# Greasy Patch, Charged Rim: Designing a Nanobody Against a Bacteriocin Immunity Protein

How does a binder hold a surface that is oily in the middle and charged around it? The target is a bacteriocin immunity protein from Leuconostoc, and the binder is a nanobody. Nothing here was measured in a laboratory: the structures are modelled, and each effect is called from how favorably a structure prediction model judges the interface.

Target sequence: MEKEQLLAALMAFKDGEINEQQIVDHACISIKENVNANKVQKEVVRDLRGLLIKQTLSENGLLLWRQLENPDISIPGRFFLGL

Starting nanobody sequence: QVQLVESGGGLVQAGGSLRLSCAASGFTSSTYAMRWYRQAPGKEREWVAAIDLIDGDLYYADSVKGRFTISRDNAKNTVYLQMNSLKPEDTAVYYCNVLTYRPRYGPGEYWGQGTQVTVSA

Backbone model:
């Protein structure tokens, strides 16, 4: 996702939990400080995934996660558990 | 498609230990987490523990922290739940759950059939 598209998606995030907003705010600051946008996107996806796994991700957090997730995170065909 | 088979349940006295296994079969392109849930009679199913299969992070519900340990054996496509210091309130059917990555549609979710754990006083 390009820098401007990513920043727009992050800035549109509202009405989430405090920890979700902290993740988003930190990401916005990182983008504005010229951290690589793909790196920032991957970090946000990772942090939101942790909340999803623990069942603490809000509905709005899940929508953001879906918008940002990268289909190319797939692993070659012998994905195990070891997935 | 993924099939999940839990095993290792049984009857144990309070203070005892059990090791549950969840064996996955069927290959999928994008599984990113495995979770343990449990459901006691008359109660809602509750989350117990999880492993993030992408980065290895481990997560536990407060009620089991320090007593339960989740681990995996990549060679056997198996995730384990080591349950120590068991209490009668740990009595439940334990379920294995898998989260899969689905482009454009959000996470997919699969459940095993469950294994009974009974902890007697």
């Amino acid at each position: 996702m390009e820098k401007e598209q990513l920043l727009a998606a992050l800035m549109a995030f509202k009405d989430g939990e405090i920890n979700e907003q902290q993740i988003v705010d930190h990401a916005c600051i990182s983008i504005k400080e010229n951290v690589n946008a793909n790196k920032v996107q991957k970090e946000v996806v990772r942090d939101l995934r942790g909340l999803l796994i623990k069942q603490t991700l809000s509905e709005n957090g899940l929508l953001l996660w879906r918008q940002l997730e990268n289909p190319d995170i797939s692993i070659p065909g012998r994905f195990f558990l070891g997935l | 498609q993924v099939q999940l088979v839990e095993s290792g349940g049984g009857l144990v006295q309070a203070g005892g230990s059990l090791r549950l296994s969840c064996a996955a079969s069927g290959f999928t392109s994008s599984t990113y987490a495995m979770r343990w849930y449990r459901q006691a009679p008359g109660k809602e199913r509750e989350w117990v523990a999880a492993i993030d299969l992408i980065d290895g992070d481990l997560y536990y519900a407060d009620s089991v922290k320090g007593r339960f340990t989740i681990s995996r054996d990549n060679a056997k496509n198996t995730v384990y739940l080591q349950m120590n210091s068991l209490k009668p309130e740990d009595t439940a059917v334990y379920y294995c759950n898998v989260l899969t990555y689905r482009p454009r549609y959000g996470p997919g979710e699969y459940w095993g059939q469950g294994t009974q754990v009974t902890v007697s006083a």

On the target, L52, I53, L62 and W65 offer greasy surface. Around them stand the positive R46, R49, K54 and R66, with the negative E69 close by. A binder needs nonpolar side chains for the first group and well-placed charge or hydrogen bonds for the second.

Each variant is compared with the parent, the best design so far. A variant becomes the new parent only if its predicted effect is positive.

## I54->V

Problem: I54 sits in the binder's CDR2. What happens when I54->V trims this greasy side chain slightly?

Solution: The predicted effect is neutral, and the parent stays. I54 lies against the target's R49 and I75; V54 keeps R49 but loses I75, and the pose shifts. Valine is still nonpolar, which may be why so little changes.

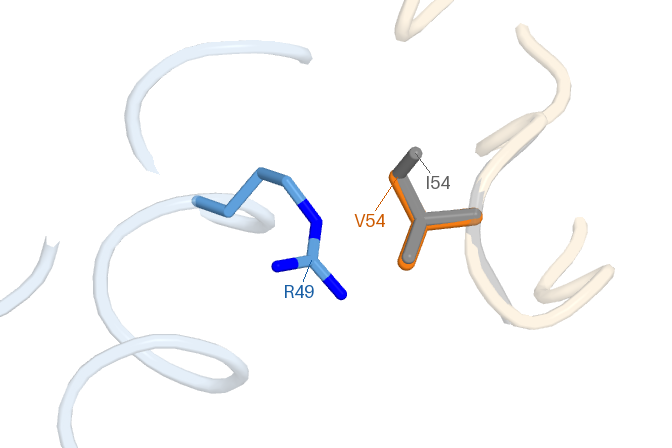
Close-up of I54->V with the target's R49, the old binder laid onto the new pose; the old side chain is gray, the new one orange and the target blue. The close-ups each come from a single predicted structure, whose polar contacts are dashed; some don't hold up in repeat predictions, and the text doesn't count them.

## P103->L

Problem: P103 is in CDR3, the long loop. Does P103->L, a flexible greasy side chain for a rigid one, find something to hold?

Solution: No real effect is predicted, so the parent is kept. P103 has no steady contact with the target, while L103 only grazes the target's R66 and P71. Elsewhere, the binder's Y32 loses its contact with W65. The small gain and the loss may offset each other.

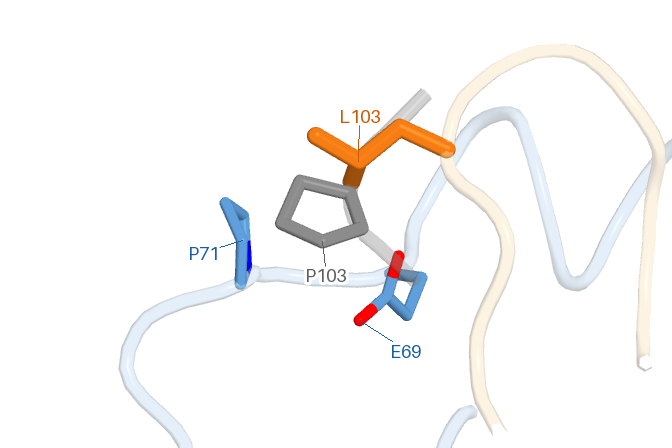
Close-up of P103->L with the target's E69 and P71.

## A50->Y

Problem: A50 is a very small CDR2 residue. Can the site accommodate A50->Y, a large aromatic ring?

Solution: The predicted effect is negative, and the parent is unchanged. A50 makes slight contact with the target's I53. For Y50 the model settles on no trustworthy placement, so its contacts can't be read. Size is a likely culprit, though only by inference.

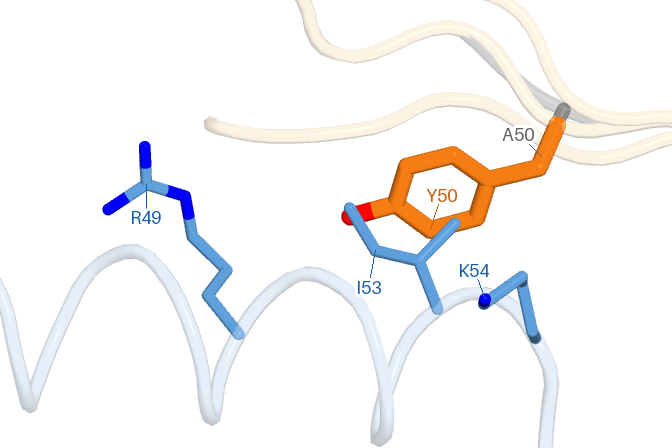
Close-up of A50->Y with the target's R49, I53 and K54, the variant laid onto the earlier design's pose.

## Y101->K

Problem: Y101, in CDR3, is aromatic and uncharged. What does Y101->K do by putting a positive charge there?

Solution: The predicted effect is strongly positive, and this variant becomes the parent. Y101 rests against the target's W65, E69 and P71 and hydrogen-bonds to E69; K101 forms a salt bridge with E69 instead. Opposite charges suit each other, but the pose also shifts. The binder's Y32 now reaches E69, with a hydrogen bond, and gives up L52, which L99 takes over. The salt bridge may therefore be only part of the reason.

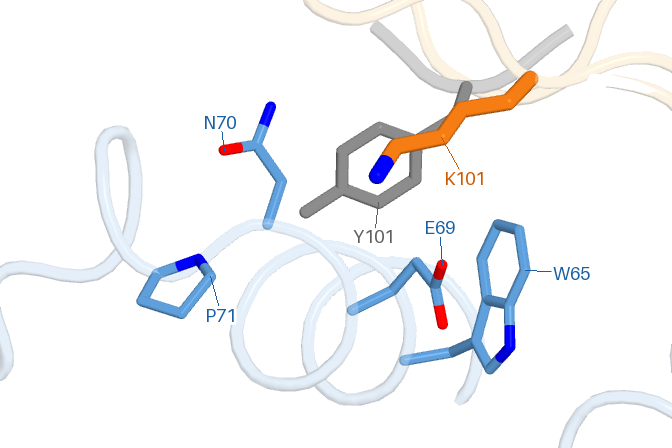
Close-up of Y101->K with the target's W65, E69, N70 and P71.

## R104->F

Problem: R104 is a positive CDR3 residue. Would R104->F, which swaps charge for an aromatic ring, serve the site better?

Solution: The predicted effect is negative, so K101 stays in a parent that is otherwise untouched. R104 touches the target's R66 lightly, whereas F104 hydrogen-bonds to R66 through its own backbone. The pose shifts: Y32 trades E69 for L52, and L99 loses L52. These mixed changes don't clearly explain the drop.

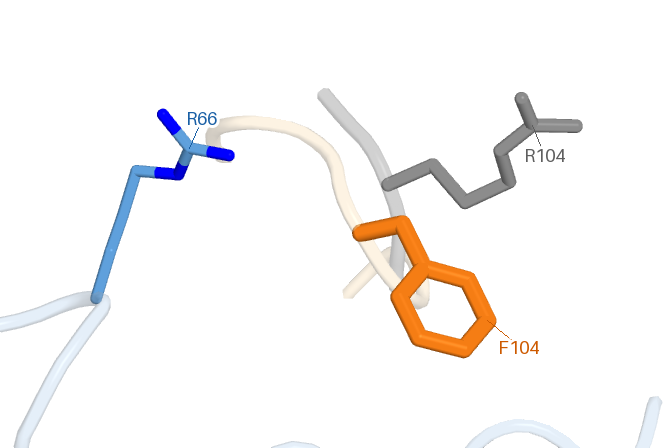
Close-up of R104->F with the target's R66, the old binder laid onto the new pose.

## D52->S

Problem: D52 is an acid in CDR2. Is the small, polar but uncharged side chain of D52->S enough in its place?

Solution: It is not, by prediction: the effect is negative and the parent holds. D52 forms a salt bridge with the target's R49 and also lies against I53. S52 barely reaches either, and Y32 loses R49 too. The missing negative charge probably matters, since serine can't pair with arginine in that way.

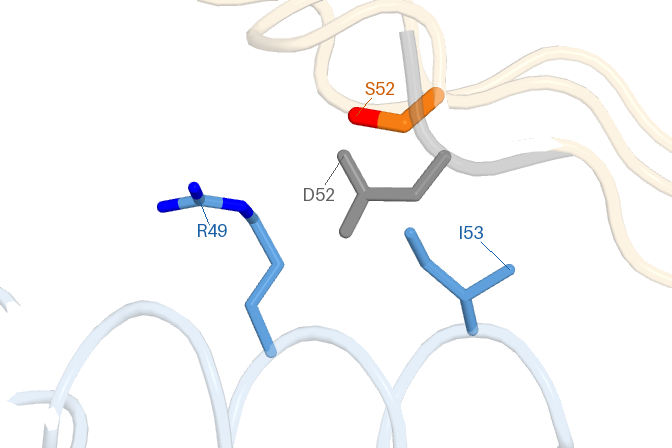
Close-up of D52->S with the target's R49 and I53.

## A50->M

Problem: Back at A50 in CDR2, what if the larger side chain is flexible and greasy, as in A50->M?

Solution: A strongly negative effect is predicted, and A50 remains in the parent. Alanine's light contact with the target's I53 gives way to a model with no dependable placement for M50. Both larger residues tried here do poorly, which fits a lack of room.

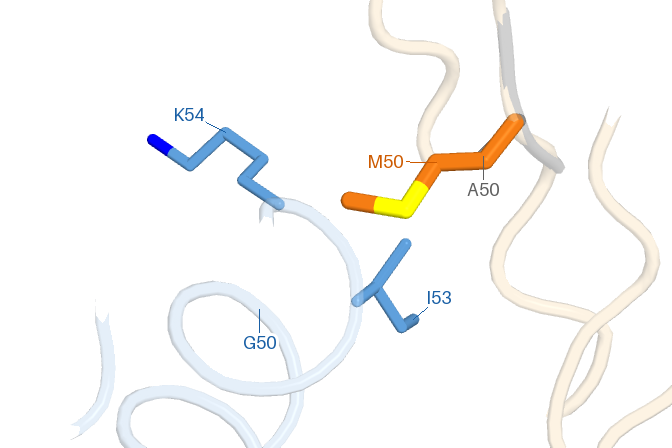
Close-up of A50->M with the target's G50, I53 and K54, the variant laid onto the earlier design's pose.

## Y59->F + L99->D

Problem: This variant makes two changes, Y59->F in CDR2 and L99->D in CDR3. One removes a hydroxyl and the other turns a greasy residue into an acid. How does the pair fare?

Solution: Together their predicted effect is negative; the parent stays. F59 keeps tyrosine's contacts with the target's G50, I53 and K54, while D99 loses the contact L99 had with L52. An acid is a poor match for a greasy neighbor, but the pose differs and the changes were not separated, so the blame can't be assigned.

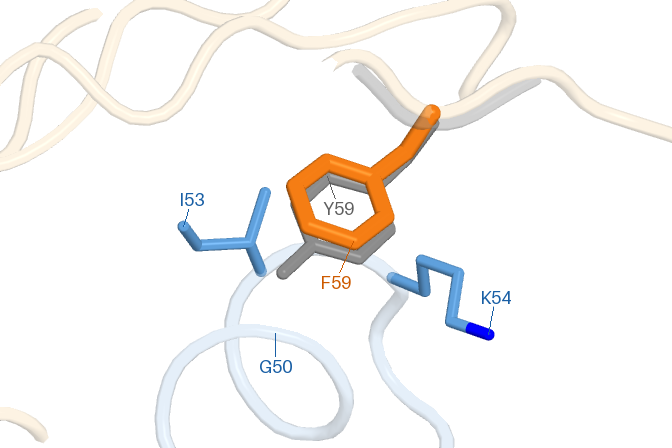
Close-up of Y59->F with the target's G50, I53 and K54, the old binder laid onto the new pose.

## R35->P + Y59->R

Problem: R35->P in CDR1 removes a charge, and Y59->R in CDR2 adds one. Does the site accept this exchange?

Solution: The predicted effect is negative, and neither change is carried forward. R35 hydrogen-bonds through its side chain to the backbone of the target's I53 and lies against it; P35 only brushes it. R59 sits near R46 and R49, where like charges should repel. The shifted pose gives Y37 and W47 new contacts with I53 but costs Y32 its hold on E69. The two changes can't be told apart.

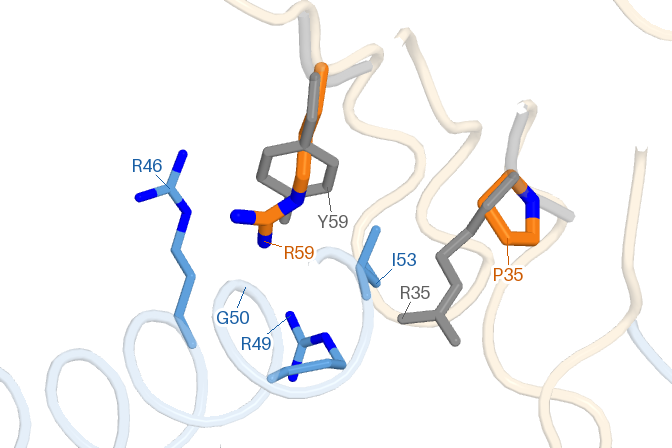
Close-up of Y59->R and R35->P with the target's R46, R49, G50 and I53, the old binder laid onto the new pose.

## D57->Y + Y59->G

Problem: Within CDR2, D57->Y adds a ring while Y59->G takes one away. Can an aromatic residue move two places along the loop?

Solution: The predicted effect is strongly negative, leaving the parent as it was. D57 has no steady contact, while Y59 rests against the target's G50, I53 and K54. With both changed, the modelled placement is too uncertain to read. Losing the ring at 59 may hurt, but D57->Y could be equally responsible.

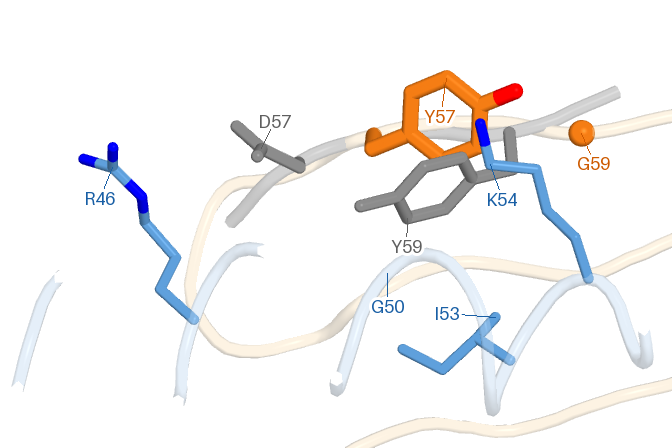
Close-up of Y59->G and D57->Y with the target's R46, G50, I53 and K54.

## D55->G

Problem: D55 is another CDR2 acid. What is lost when D55->G removes its side chain altogether?

Solution: Little, it seems: the predicted effect is neutral and the parent keeps D55. The salt bridge from D55 to the target's R49 disappears, leaving G55 a faint touch. A plausible reason is that D52 also pairs with R49 in the parent.

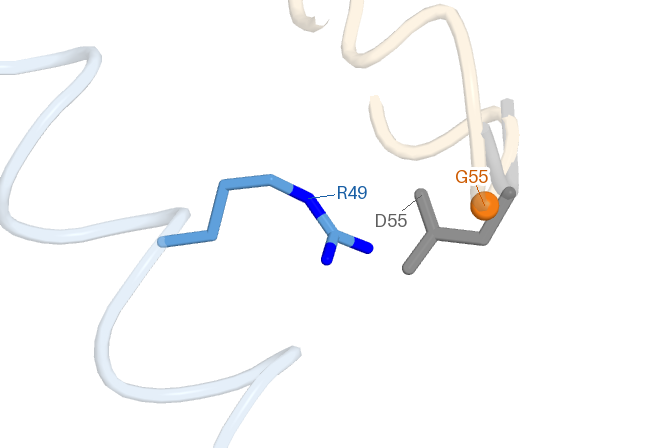
Close-up of D55->G with the target's R49, the old binder laid onto the new pose.

## D55->Y

Problem: At the same CDR2 position, what does D55->Y do, replacing the acid with a large ring?

Solution: The effect is predicted to be strongly negative, and the parent stands. D55's salt bridge with the target's R49 is gone, and Y55 has no reliable modelled position. Since glycine is tolerated here, lost charge alone is a weak explanation; bulk is a likelier one.

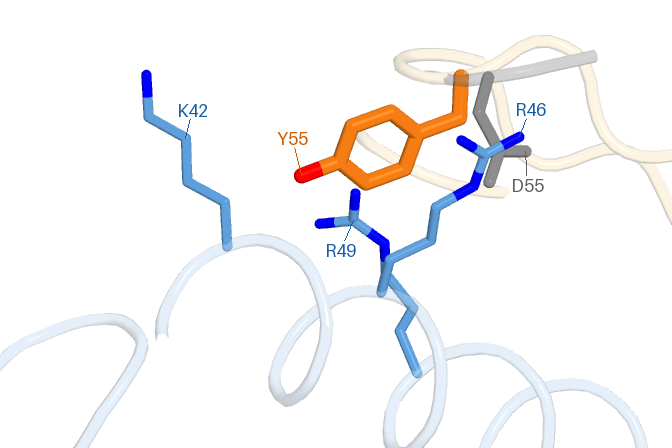
Close-up of D55->Y with the target's K42, R46 and R49.

## R35->K

Problem: R35->K, in CDR1, keeps the positive charge but changes the group that carries it. Is charge all that counts?

Solution: Apparently not, as the predicted effect is negative and R35 is retained. R35's side chain hydrogen-bonds to the backbone of the target's I53 and rests on that residue. K35 merely skims I53 and Q55. Arginine's broader polar group probably suits this spot better.

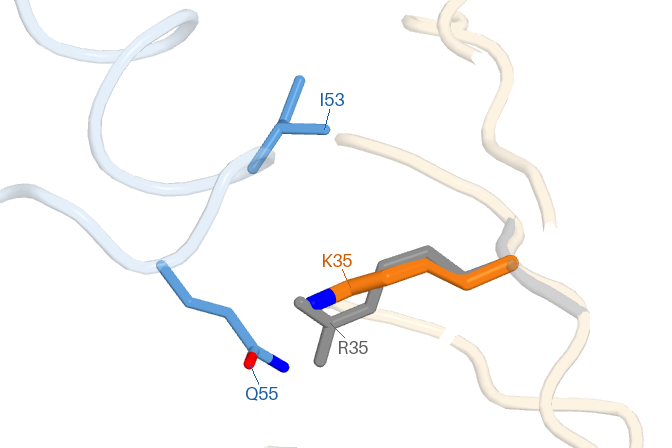
Close-up of R35->K with the target's I53 and Q55, the old binder laid onto the new pose.

## P103->E

Problem: The target's R66 is near P103 in CDR3. Does P103->E, which brings a negative charge, exploit it?

Solution: The predicted effect is negative, so the parent keeps proline. P103 touches R66 lightly; E103 gains a hydrogen bond to R66, but from its backbone, with no salt bridge seen. The pose shifts as well, and the contacts don't account for the loss.

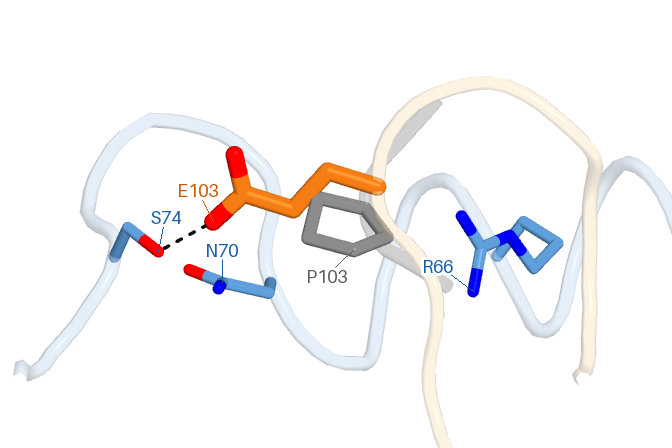
Close-up of P103->E with the target's R66, N70 and S74, the old binder laid onto the new pose.

## Y32->H

Problem: Y32 is an aromatic CDR1 residue. Can the smaller, more polar ring of Y32->H stand in for it?

Solution: The predicted effect is strongly negative, and the change is dropped. Y32 lies against the target's R49, W65 and E69 and hydrogen-bonds to E69. H32 gets no placement the model trusts. Its polarity may be a poor match for W65's greasy surface.

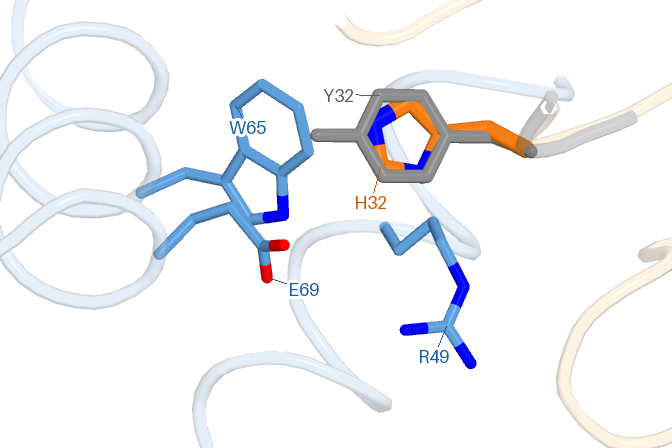
Close-up of Y32->H with the target's R49, W65 and E69, the variant laid onto the earlier design's pose.

## D55->L + Y105->N

Problem: D55->L puts a greasy side chain in CDR2, while Y105->N swaps a ring for a small polar group in CDR3. What do they do together?

Solution: Their combined predicted effect is strongly negative, and the parent persists. D55 has its salt bridge with the target's R49, and Y105 just touches R66. Neither new residue is placed with confidence. L55 puts a nonpolar group where an acid met an arginine, a probable mismatch, yet N105 may share the blame.

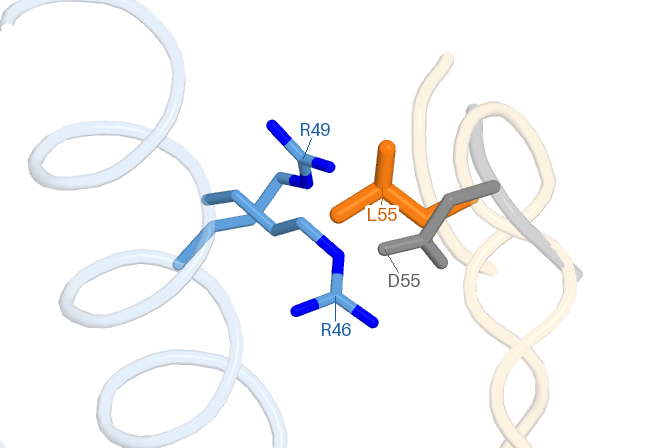
Close-up of D55->L with the target's R46 and R49, the variant laid onto the earlier design's pose.

## Y32->F

Problem: In CDR1, Y32->F keeps the ring and drops only the hydroxyl. Is that hydroxyl worth having?

Solution: The predicted effect is positive, and F32 enters the parent. Y32's hydrogen bond to the target's E69 is lost, along with its contact there. F32 keeps R49 and W65 and adds L52, although L99 lets go of L52. A fully nonpolar ring probably suits the greasy L52 and W65 better.

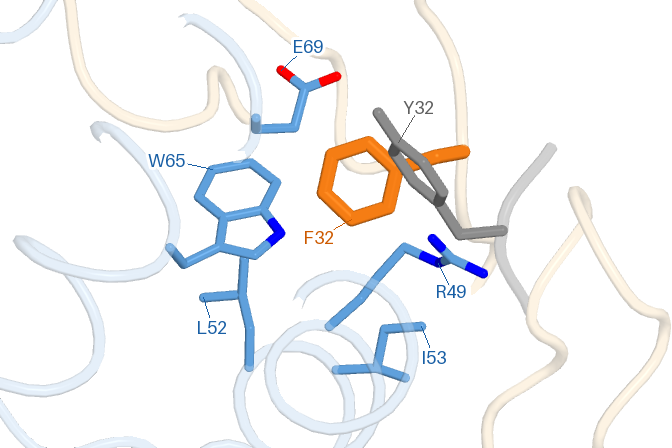
Close-up of Y32->F with the target's R49, L52, I53, W65 and E69.

## K101->Y + P107->V

Problem: Both changes are in CDR3: K101->Y brings back the original tyrosine, and P107->V replaces a rigid residue. How does the pair do beside F32?

Solution: The predicted effect is positive, and both changes join the parent. K101's salt bridge with the target's E69 is lost, but Y101 lies against W65, R66 and E69. V107 touches L52, L62 and W65 more lightly than P107 did. Meanwhile, P103 gains a backbone hydrogen bond to R66 and a contact with N70. Broader contact from the tyrosine may help, but the pair's credit can't be divided.

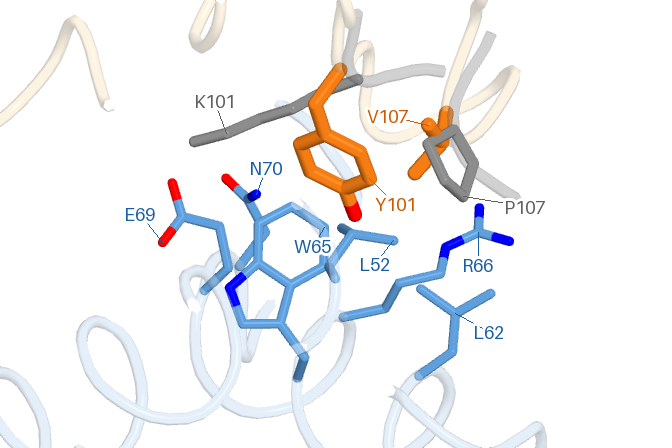
Close-up of K101->Y and P107->V with the target's L52, L62, W65, R66, E69 and N70, the old binder laid onto the new pose.

## The Best Design

This last variant is the overall best, with a strongly positive predicted effect relative to the start and a moderately confident modelled interface. As position 101 is tyrosine again, it differs from the start only by Y32->F and P107->V.

Best design sequence: QVQLVESGGGLVQAGGSLRLSCAASGFTSSTFAMRWYRQAPGKEREWVAAIDLIDGDLYYADSVKGRFTISRDNAKNTVYLQMNSLKPEDTAVYYCNVLTYRPRYGVGEYWGQGTQVTVSA

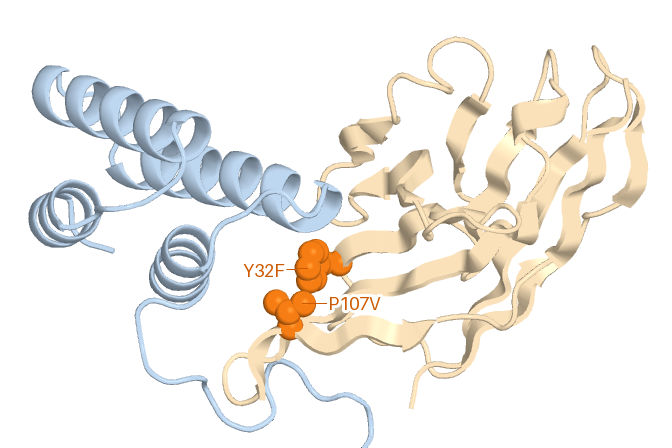
The whole final complex, with the target pale blue, the binder pale orange and the side chains that differ from the start shown as orange spheres.

## What This Target Wants from a Binder

The predictions favor a nonpolar aromatic ring at binder position 32, against the target's L52 and W65; histidine is best avoided. Position 35 favors arginine, which grips I53's backbone, and lysine is a poor substitute. Position 52 favors an acid to pair with R49. At 55 an acid or glycine is acceptable, but tyrosine is not, and leucine is doubtful because it was tried only alongside Y105->N.

Position 50 should stay small. Y59 lies against I53 and K54 and looks worth keeping, though it was changed only in pairs. The same caution covers a greasy residue at 99. Position 101 accepts lysine or tyrosine, depending on its surroundings: one offers charge to E69, the other a wider surface. Proline is a sound choice at 103, where leucine is neutral and glutamate unfavorable, and arginine is preferred to phenylalanine at 104. Valine at 107 is promising but never tested alone.

The general lesson is to match greasy with greasy and acid with arginine, and to add bulk only where there is room.